Client: My target is a putative D-xylose utilization operon transcriptional repressor from Synergistales, and my design is a 65-residue minibinder.

Target sequence: MLLKERYKTKSGFVYELMREKIVSGEWPQGMNIIVASVARDLGVSAIPVREAMKLLESEGLVVQEPHKGARVTEFDPEKIVEVMSIRGTLEGFAASAALPFLNAGAFADLRRRVGEMDGYVRAGECERFIAANKEFHRTIYSKGPFPMLNEMIFKLWDGGGFSHIVFAFRPERMEVANNDHKAILDALEKGDGERAERLIREHKLGLAKVLCDMGRKGASAR

Starting design: MTDRERDEAELEAADAALVRAGDAILAYLFGEHPDRSIGYRELLARVARALRRYYRAYMAVRRRQ

This is the structural model for those sequences.
Amino acid sequence: MLLKERYKTKSGFVYELMREKIVSGEWPQGMNIIVASVARDLGVSAIPVREAMKLLESEGLVVQEPHKGARVTEFDPEKIVEVMSIRGTLEGFAASAALPFLNAGAFADLRRRVGEMDGYVRAGECERFIAANKEFHRTIYSKGPFPMLNEMIFKLWDGGGFSHIVFAFRPERMEVANNDHKAILDALEKGDGERAERLIREHKLGLAKVLCDMGRKGASAR
Amino acid sequence: MTDRERDEAELEAADAALVRAGDAILAYLFGEHPDRSIGYRELLARVARALRRYYRAYMAVRRRQ
Repeated sequence: MLLKERYKTKSGFVYELMREKIVSGEWPQGMNIIVASVARDLGVSAIPVREAMKLLESEGLVVQEPHKGARVTEFDPEKIVEVMSIRGTLEGFAASAALPFLNAGAFADLRRRVGEMDGYVRAGECERFIAANKEFHRTIYSKGPFPMLNEMIFKLWDGGGFSHIVFAFRPERMEVANNDHKAILDALEKGDGERAERLIREHKLGLAKVLCDMGRKGASAR
Repeated sequence: MTDRERDEAELEAADAALVRAGDAILAYLFGEHPDRSIGYRELLARVARALRRYYRAYMAVRRRQ
């Protein structure tokens, strides 16, 4: 037991165990997850297993399909490239368009957020990093005059769970991502909207490459 | 047509174009029966052009205020 609060509830305990089995590959991509079997193996009722499953699904580690039940997520390279290309274009534009509306206070806030994320990287606080990462981007994009664009971006963001997947399987990527944030912020602070747009597109396509690589390895695991 | 009226008309046209491009890509991604005959790259190019057009029009109107 690493921390007392890590296992405050049975569902928190079950969630962490299931997550570790998925990340370690003990439960490979596409594996069916049967609630009754998991409950039996862990010596708990089905309730905490179903609660843990909802969390895993919200993070993109598990999918529920009408005729296949609950399964460990499989990565579809074509869909990953499609979604991340769309996100990279929309998010890059959103940052460039927001630039005239970023004042010194906004830049100070963004620098503070990057510093907080450095702390999460060092501490291995994956869930806090994931949340802070999303808010760093939202803080930038929300300054621009495009509420419909922002809705599109975060609908795509929330629908994929890609950050949870990348950082769950490759936690070292958190530092890489925060270095990208620092470069993006530097471009914005220098008034270089085109560079910021390019860096964001590259940042999202880099995540797509990681996910595609994971999909190839997962597909060959039997 | 004055320069102000021209800029405002372009913003309205750019807004309509952005709504159309946005609706098309959302239907592609989330539609119940999406039309896959147009690839996402073409739809994304349309959105990107509409966004740039809208931004230019928005900033032109803003400069007159």

How does the design sit on the target?

Consultant: The structures are modeled, so every contact and binding effect here is a prediction and not a measurement. Two binder helices lie against a largely hydrophobic surface. Helix 1 meets target E82, I86, M148, M152, K155 and L156. Helix 2 runs along the target from E82 past F93 to F101, and also reaches the loop carrying P145 and F146. Each variant is compared with the template, meaning the best design so far.

Client: Binder Y40, on helix 2, rests against target E82, S85 and I86. Can Y40I be regarded as beneficial for engaging the target?

Consultant: No, it is predicted to be highly detrimental. The variant has no reliable placement on the target, so its contacts are unknown. Isoleucine is hydrophobic, but it is shorter than tyrosine and branches next to the backbone, so it probably cannot cover the patch as a flat ring does.

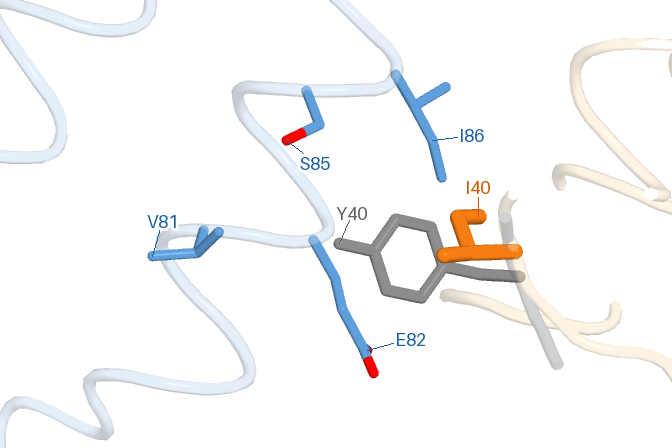
Y40I beside target V81, E82, S85 and I86, with the old side chain in gray, the new one in orange and target residues in blue. Only one of the repeated predictions is pictured each time, with dashes for its possible hydrogen bonds; the description keeps to bonds found in a majority of the models.

Client: On helix 1, binder L29 touches target I86. L29F: keep or toss, binding-wise?

Consultant: Toss; predicted binding worsens. The bound arrangement is uncertain, so I can only infer the cause. Both side chains are nonpolar, which points to shape: a rigid phenyl ring may be too bulky for the space leucine occupies.

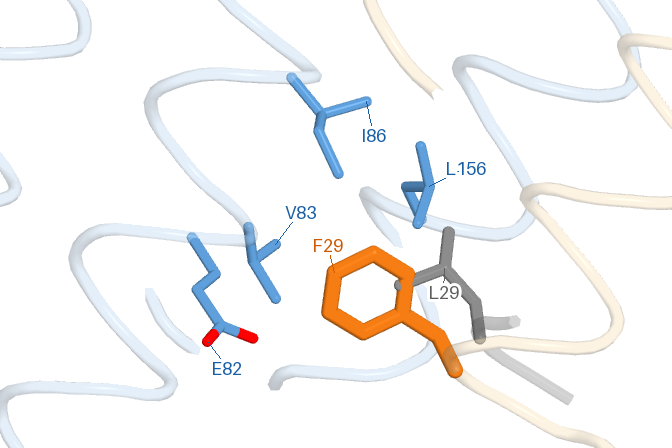
L29F with target E82, V83, I86 and L156.

Client: Binder L44, on helix 2, lies against target I86 and T89. What is the expected outcome of L44M relative to the template?

Consultant: Binding is likely impaired, and the model gives no dependable contacts for the methionine. It is similar to leucine in size, but unbranched and more flexible, so it may fit less snugly and lose more freedom on binding.

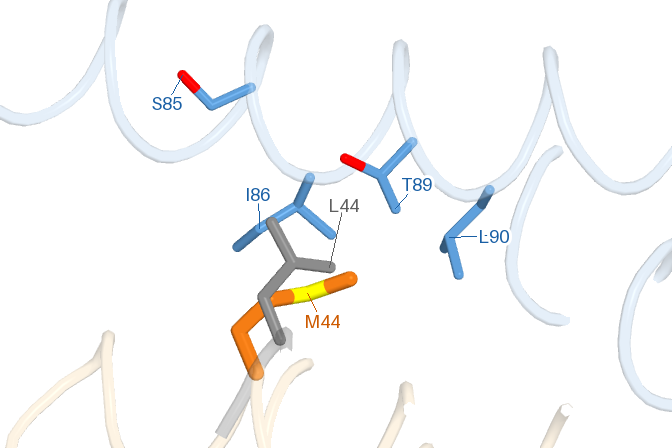
L44M with target S85, I86, T89 and L90.

Client: Farther along helix 2, binder Y55 meets target F93, A97 and F146. Would Y55V be considered an affinity-maturing substitution?

Consultant: No, it is predicted to erode affinity, and how the variant docks is unclear. Tyrosine spans the gap between a target helix and the neighboring loop, touching an aromatic ring on each. Valine is probably too short to do that.

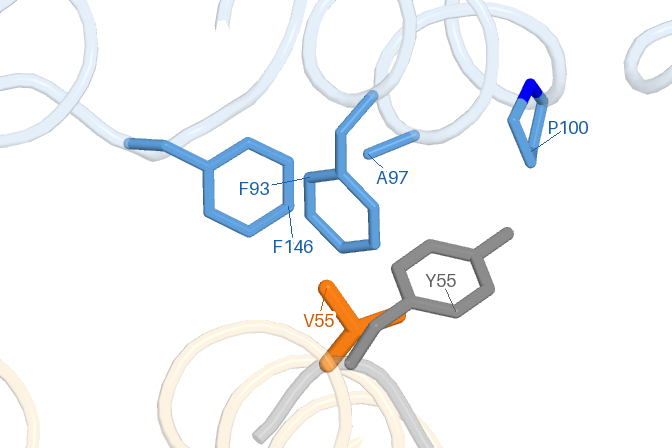
Y55V with target F93, A97, P100 and F146.

Client: Binder L51, a turn earlier, nestles among target F93, F146 and L149. Would leaving L51V off my panel mean missing a better binder?

Consultant: No, drop it; computed binding declines. No trustworthy complex emerges, but valine's shorter reach would plausibly leave a cavity in this hydrophobic cluster. Valine also favors a helix less than leucine does.

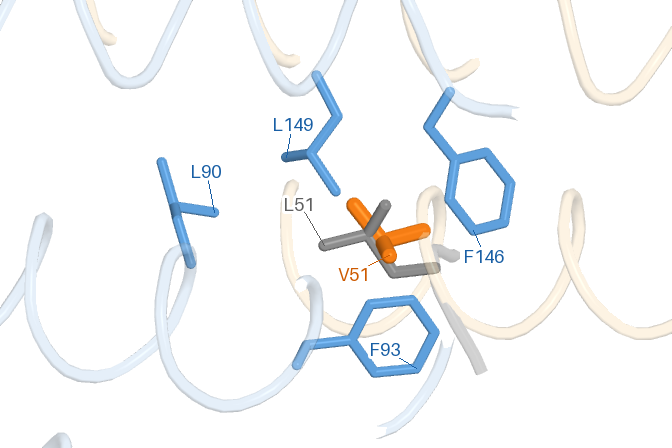
L51V with target L90, F93, F146 and L149.

Client: Its neighbor on the binder, R52, leans on target F93. Does R52Y compromise recognition of the target?

Consultant: Yes, predicted recognition is severely compromised, and the binder's position is unresolved. Arginine can lay its long chain and charged tip along an aromatic ring, and a stiffer tyrosine may be unable to match that geometry. Losing a positive charge in the vicinity of target E197 could also matter, though no salt bridge is established.

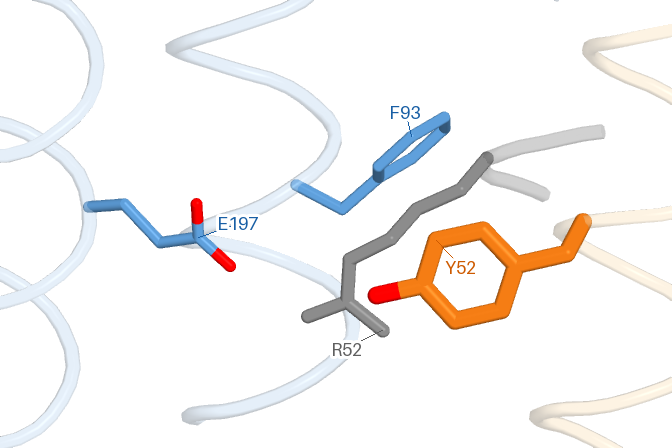
R52Y with target F93 and E197.

Client: Back on helix 1, binder Y28 touches target E82 and forms a hydrogen bond to it. Can Y28N be regarded as beneficial for engagement?

Consultant: No, it is expected to be strongly detrimental, with no credible bound structure to inspect. Asparagine can donate hydrogen bonds, but it probably falls short of the glutamate. It also gives up the ring's surface and is a poor helix former.

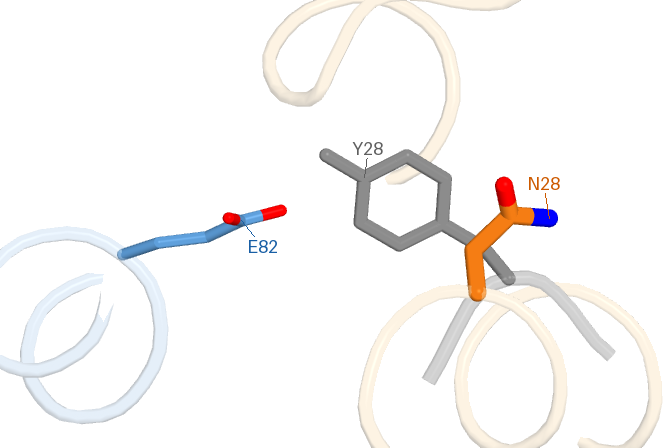
Y28N with target E82.

Client: Binder F30, also on helix 1, sits against target K155 and L156. Keep or toss F30P?

Consultant: Toss; modeled binding worsens, and the variant cannot be placed with confidence. Proline removes the aromatic ring and lacks the backbone NH that helical hydrogen bonding uses. Lost packing, a distorted helix or both could be responsible.

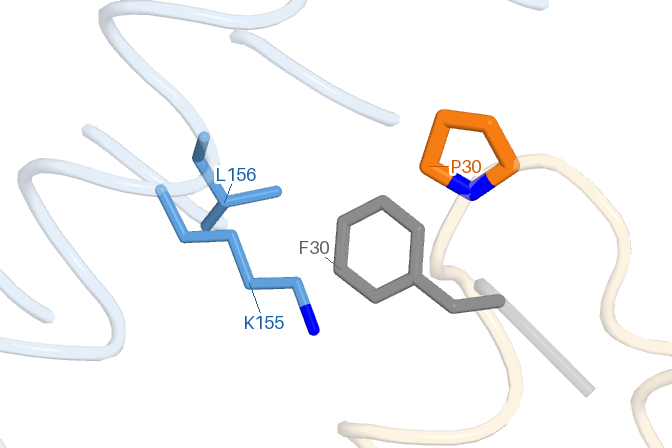
F30P, laid onto the template's pose, with target K155 and L156.

Client: Return to binder Y40, against target E82, S85 and I86. What is the expected outcome of Y40W relative to the template?

Consultant: Binding is likely improved, so this variant becomes the template. Tryptophan touches the same target residues, while binder Y28 loses its close packing against target E82. The larger ring system probably covers this stretch of helix more fully. Taken with Y40I, that suggests the site rewards a broad aromatic face more than hydrophobicity alone.

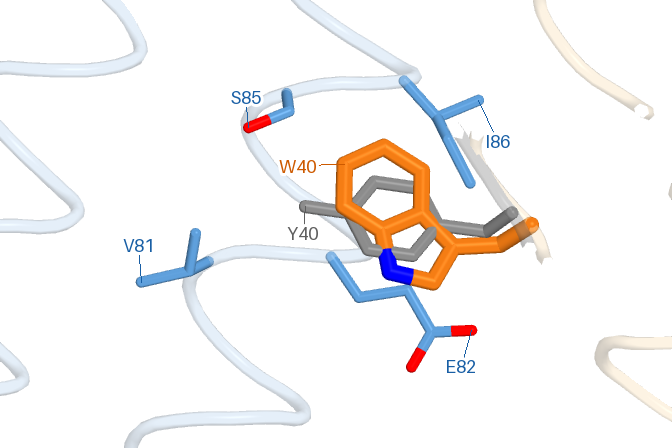
Y40W with target V81, E82, S85 and I86.

Client: Binder A13, on helix 1, makes no lasting contact with the target. Would A13E count as affinity-maturing?

Consultant: No, predicted affinity stays about flat, and the template keeps alanine. Glutamate makes no lasting contact either. The position presumably faces solvent, where a charged, helix-friendly residue is easily accommodated.

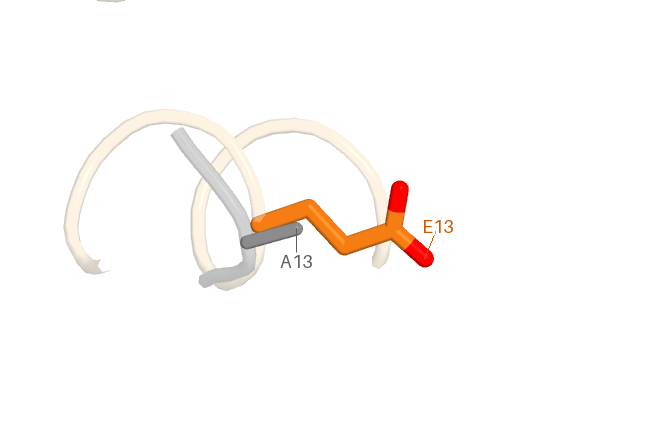
A13E, with no target residue close enough to be drawn.

Client: Near the end of helix 2, binder R62 rests on target F101. If I leave out R62H, would I miss a better binder?

Consultant: No, drop it; expected binding declines sharply, and the complex is too uncertain to assign contacts. Histidine is shorter and mostly uncharged at neutral pH. It may lose both the reach to F101 and the attraction between a cation and an aromatic face.

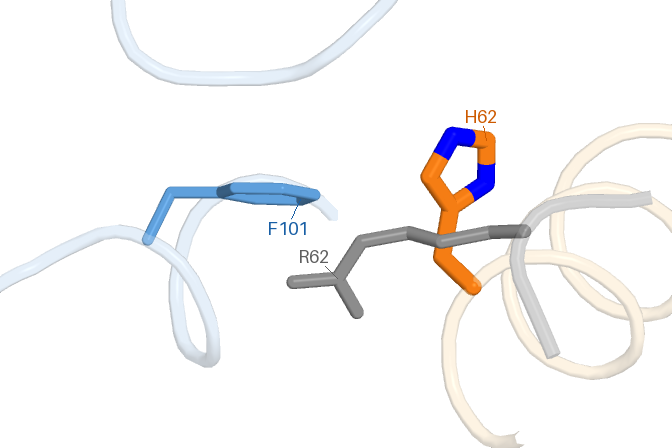
R62H with target F101.

Client: In the current template, binder Y28 only grazes target E82. Does Y28F compromise recognition?

Consultant: Yes, recognition is predicted to suffer. Phenylalanine grazes E82 too, so the contacts don't explain the difference. The missing hydroxyl may matter for transient polar interactions or for solvation at the interface edge. With Y28N, this suggests that neither a short polar group nor a plain ring can stand in for tyrosine.

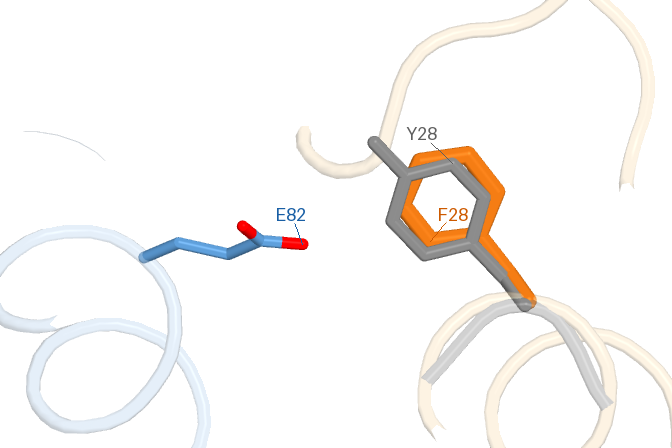
Y28F with target E82.

Client: Binder I25, on helix 1, contacts target I86. Can I25L be regarded as beneficial for engagement?

Consultant: Yes, it is predicted to be beneficial, and it joins Y40W in the template. Leucine still contacts I86, so no new partner accounts for the gain. Moving the branch one carbon away from the backbone may ease packing and suit the helix better.

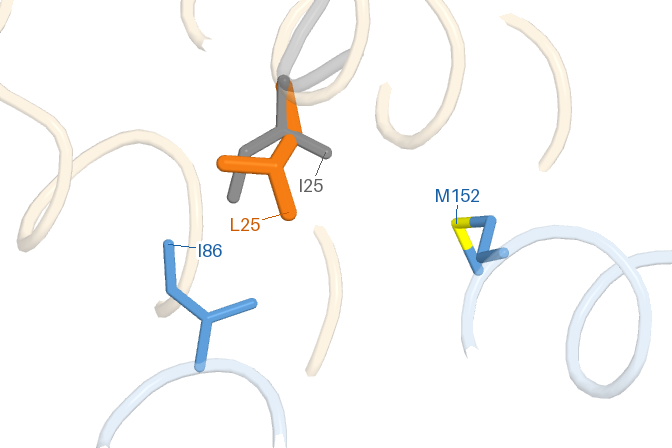
I25L with target I86 and M152.

Client: Next door, binder L26 lies against target M152. L26S: keep or toss?

Consultant: Either. Computed binding is about the same, so the template retains leucine. Serine only brushes M152, while binder Y28 regains packing against target E82 and binder L51 settles more firmly against target F146. Those shifts may offset the loss, or the leucine contact may simply contribute little.

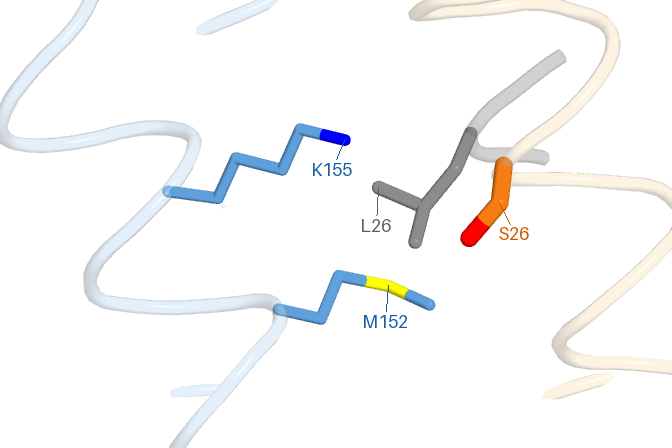
L26S with target M152 and K155.

Client: Binder V47, on helix 2, makes only glancing contact with target L90 and M152. What is the expected outcome of V47Y relative to the template?

Consultant: Binding is likely improved, and the substitution is carried forward. Tyrosine packs against both L90 and M152, probably filling space that valine leaves open. The surroundings adjust too: binder L18 and L51 gain packing against target F146, and binder L25 moves from target I86 to M152. The benefit may come partly from that resettling.

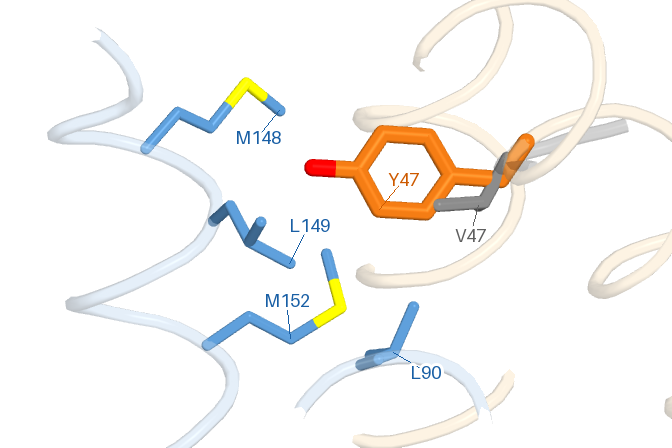
V47Y with target L90, M148, L149 and M152.

Client: Which design is best overall?

Consultant: The one combining Y40W, I25L and V47Y. It is predicted to bind far better than the starting design, and its interface is modeled with confidence.

Final design: MTDRERDEAELEAADAALVRAGDALLAYLFGEHPDRSIGWRELLARYARALRRYYRAYMAVRRRQ

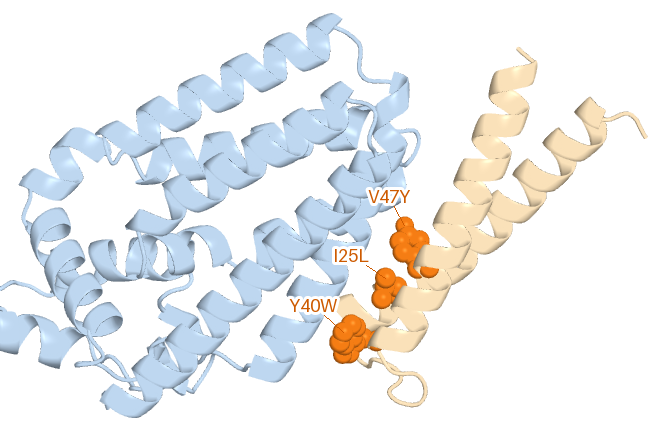
The whole final complex, with the target in pale blue, the binder in pale orange and the side chains from I25L, Y40W and V47Y as orange spheres.

Client: So what does this target want from a binder?

Consultant: The predictions favor a long, closely fitted hydrophobic face on helix 2. That means large aromatics at binder position 40, over target E82, S85 and I86; at 47, against target L90 and M152; and at 55, among target F93, A97 and F146. In the final model, Y55 also hydrogen-bonds to the backbone of A97. Leucine is preferred at binder positions 44 and 51, and arginine at 52 and 62, against target F93 and F101 respectively. Binder Y54, Y58 and M59 add contacts, but no variant probes them.

On helix 1, the predictions favor leucine at 25 and 29, tyrosine at 28 and phenylalanine at 30, while 13 tolerates glutamate and 26 tolerates serine. They argue against shortening the side chains at 28, 40, 51 or 55, trading the arginines for rings, or putting proline at 30. Even mild substitutions such as L44M and Y28F carry a predicted cost. Extra bulk is disfavored at 29 and favored at 40 and 47, where the target appears to have room for it.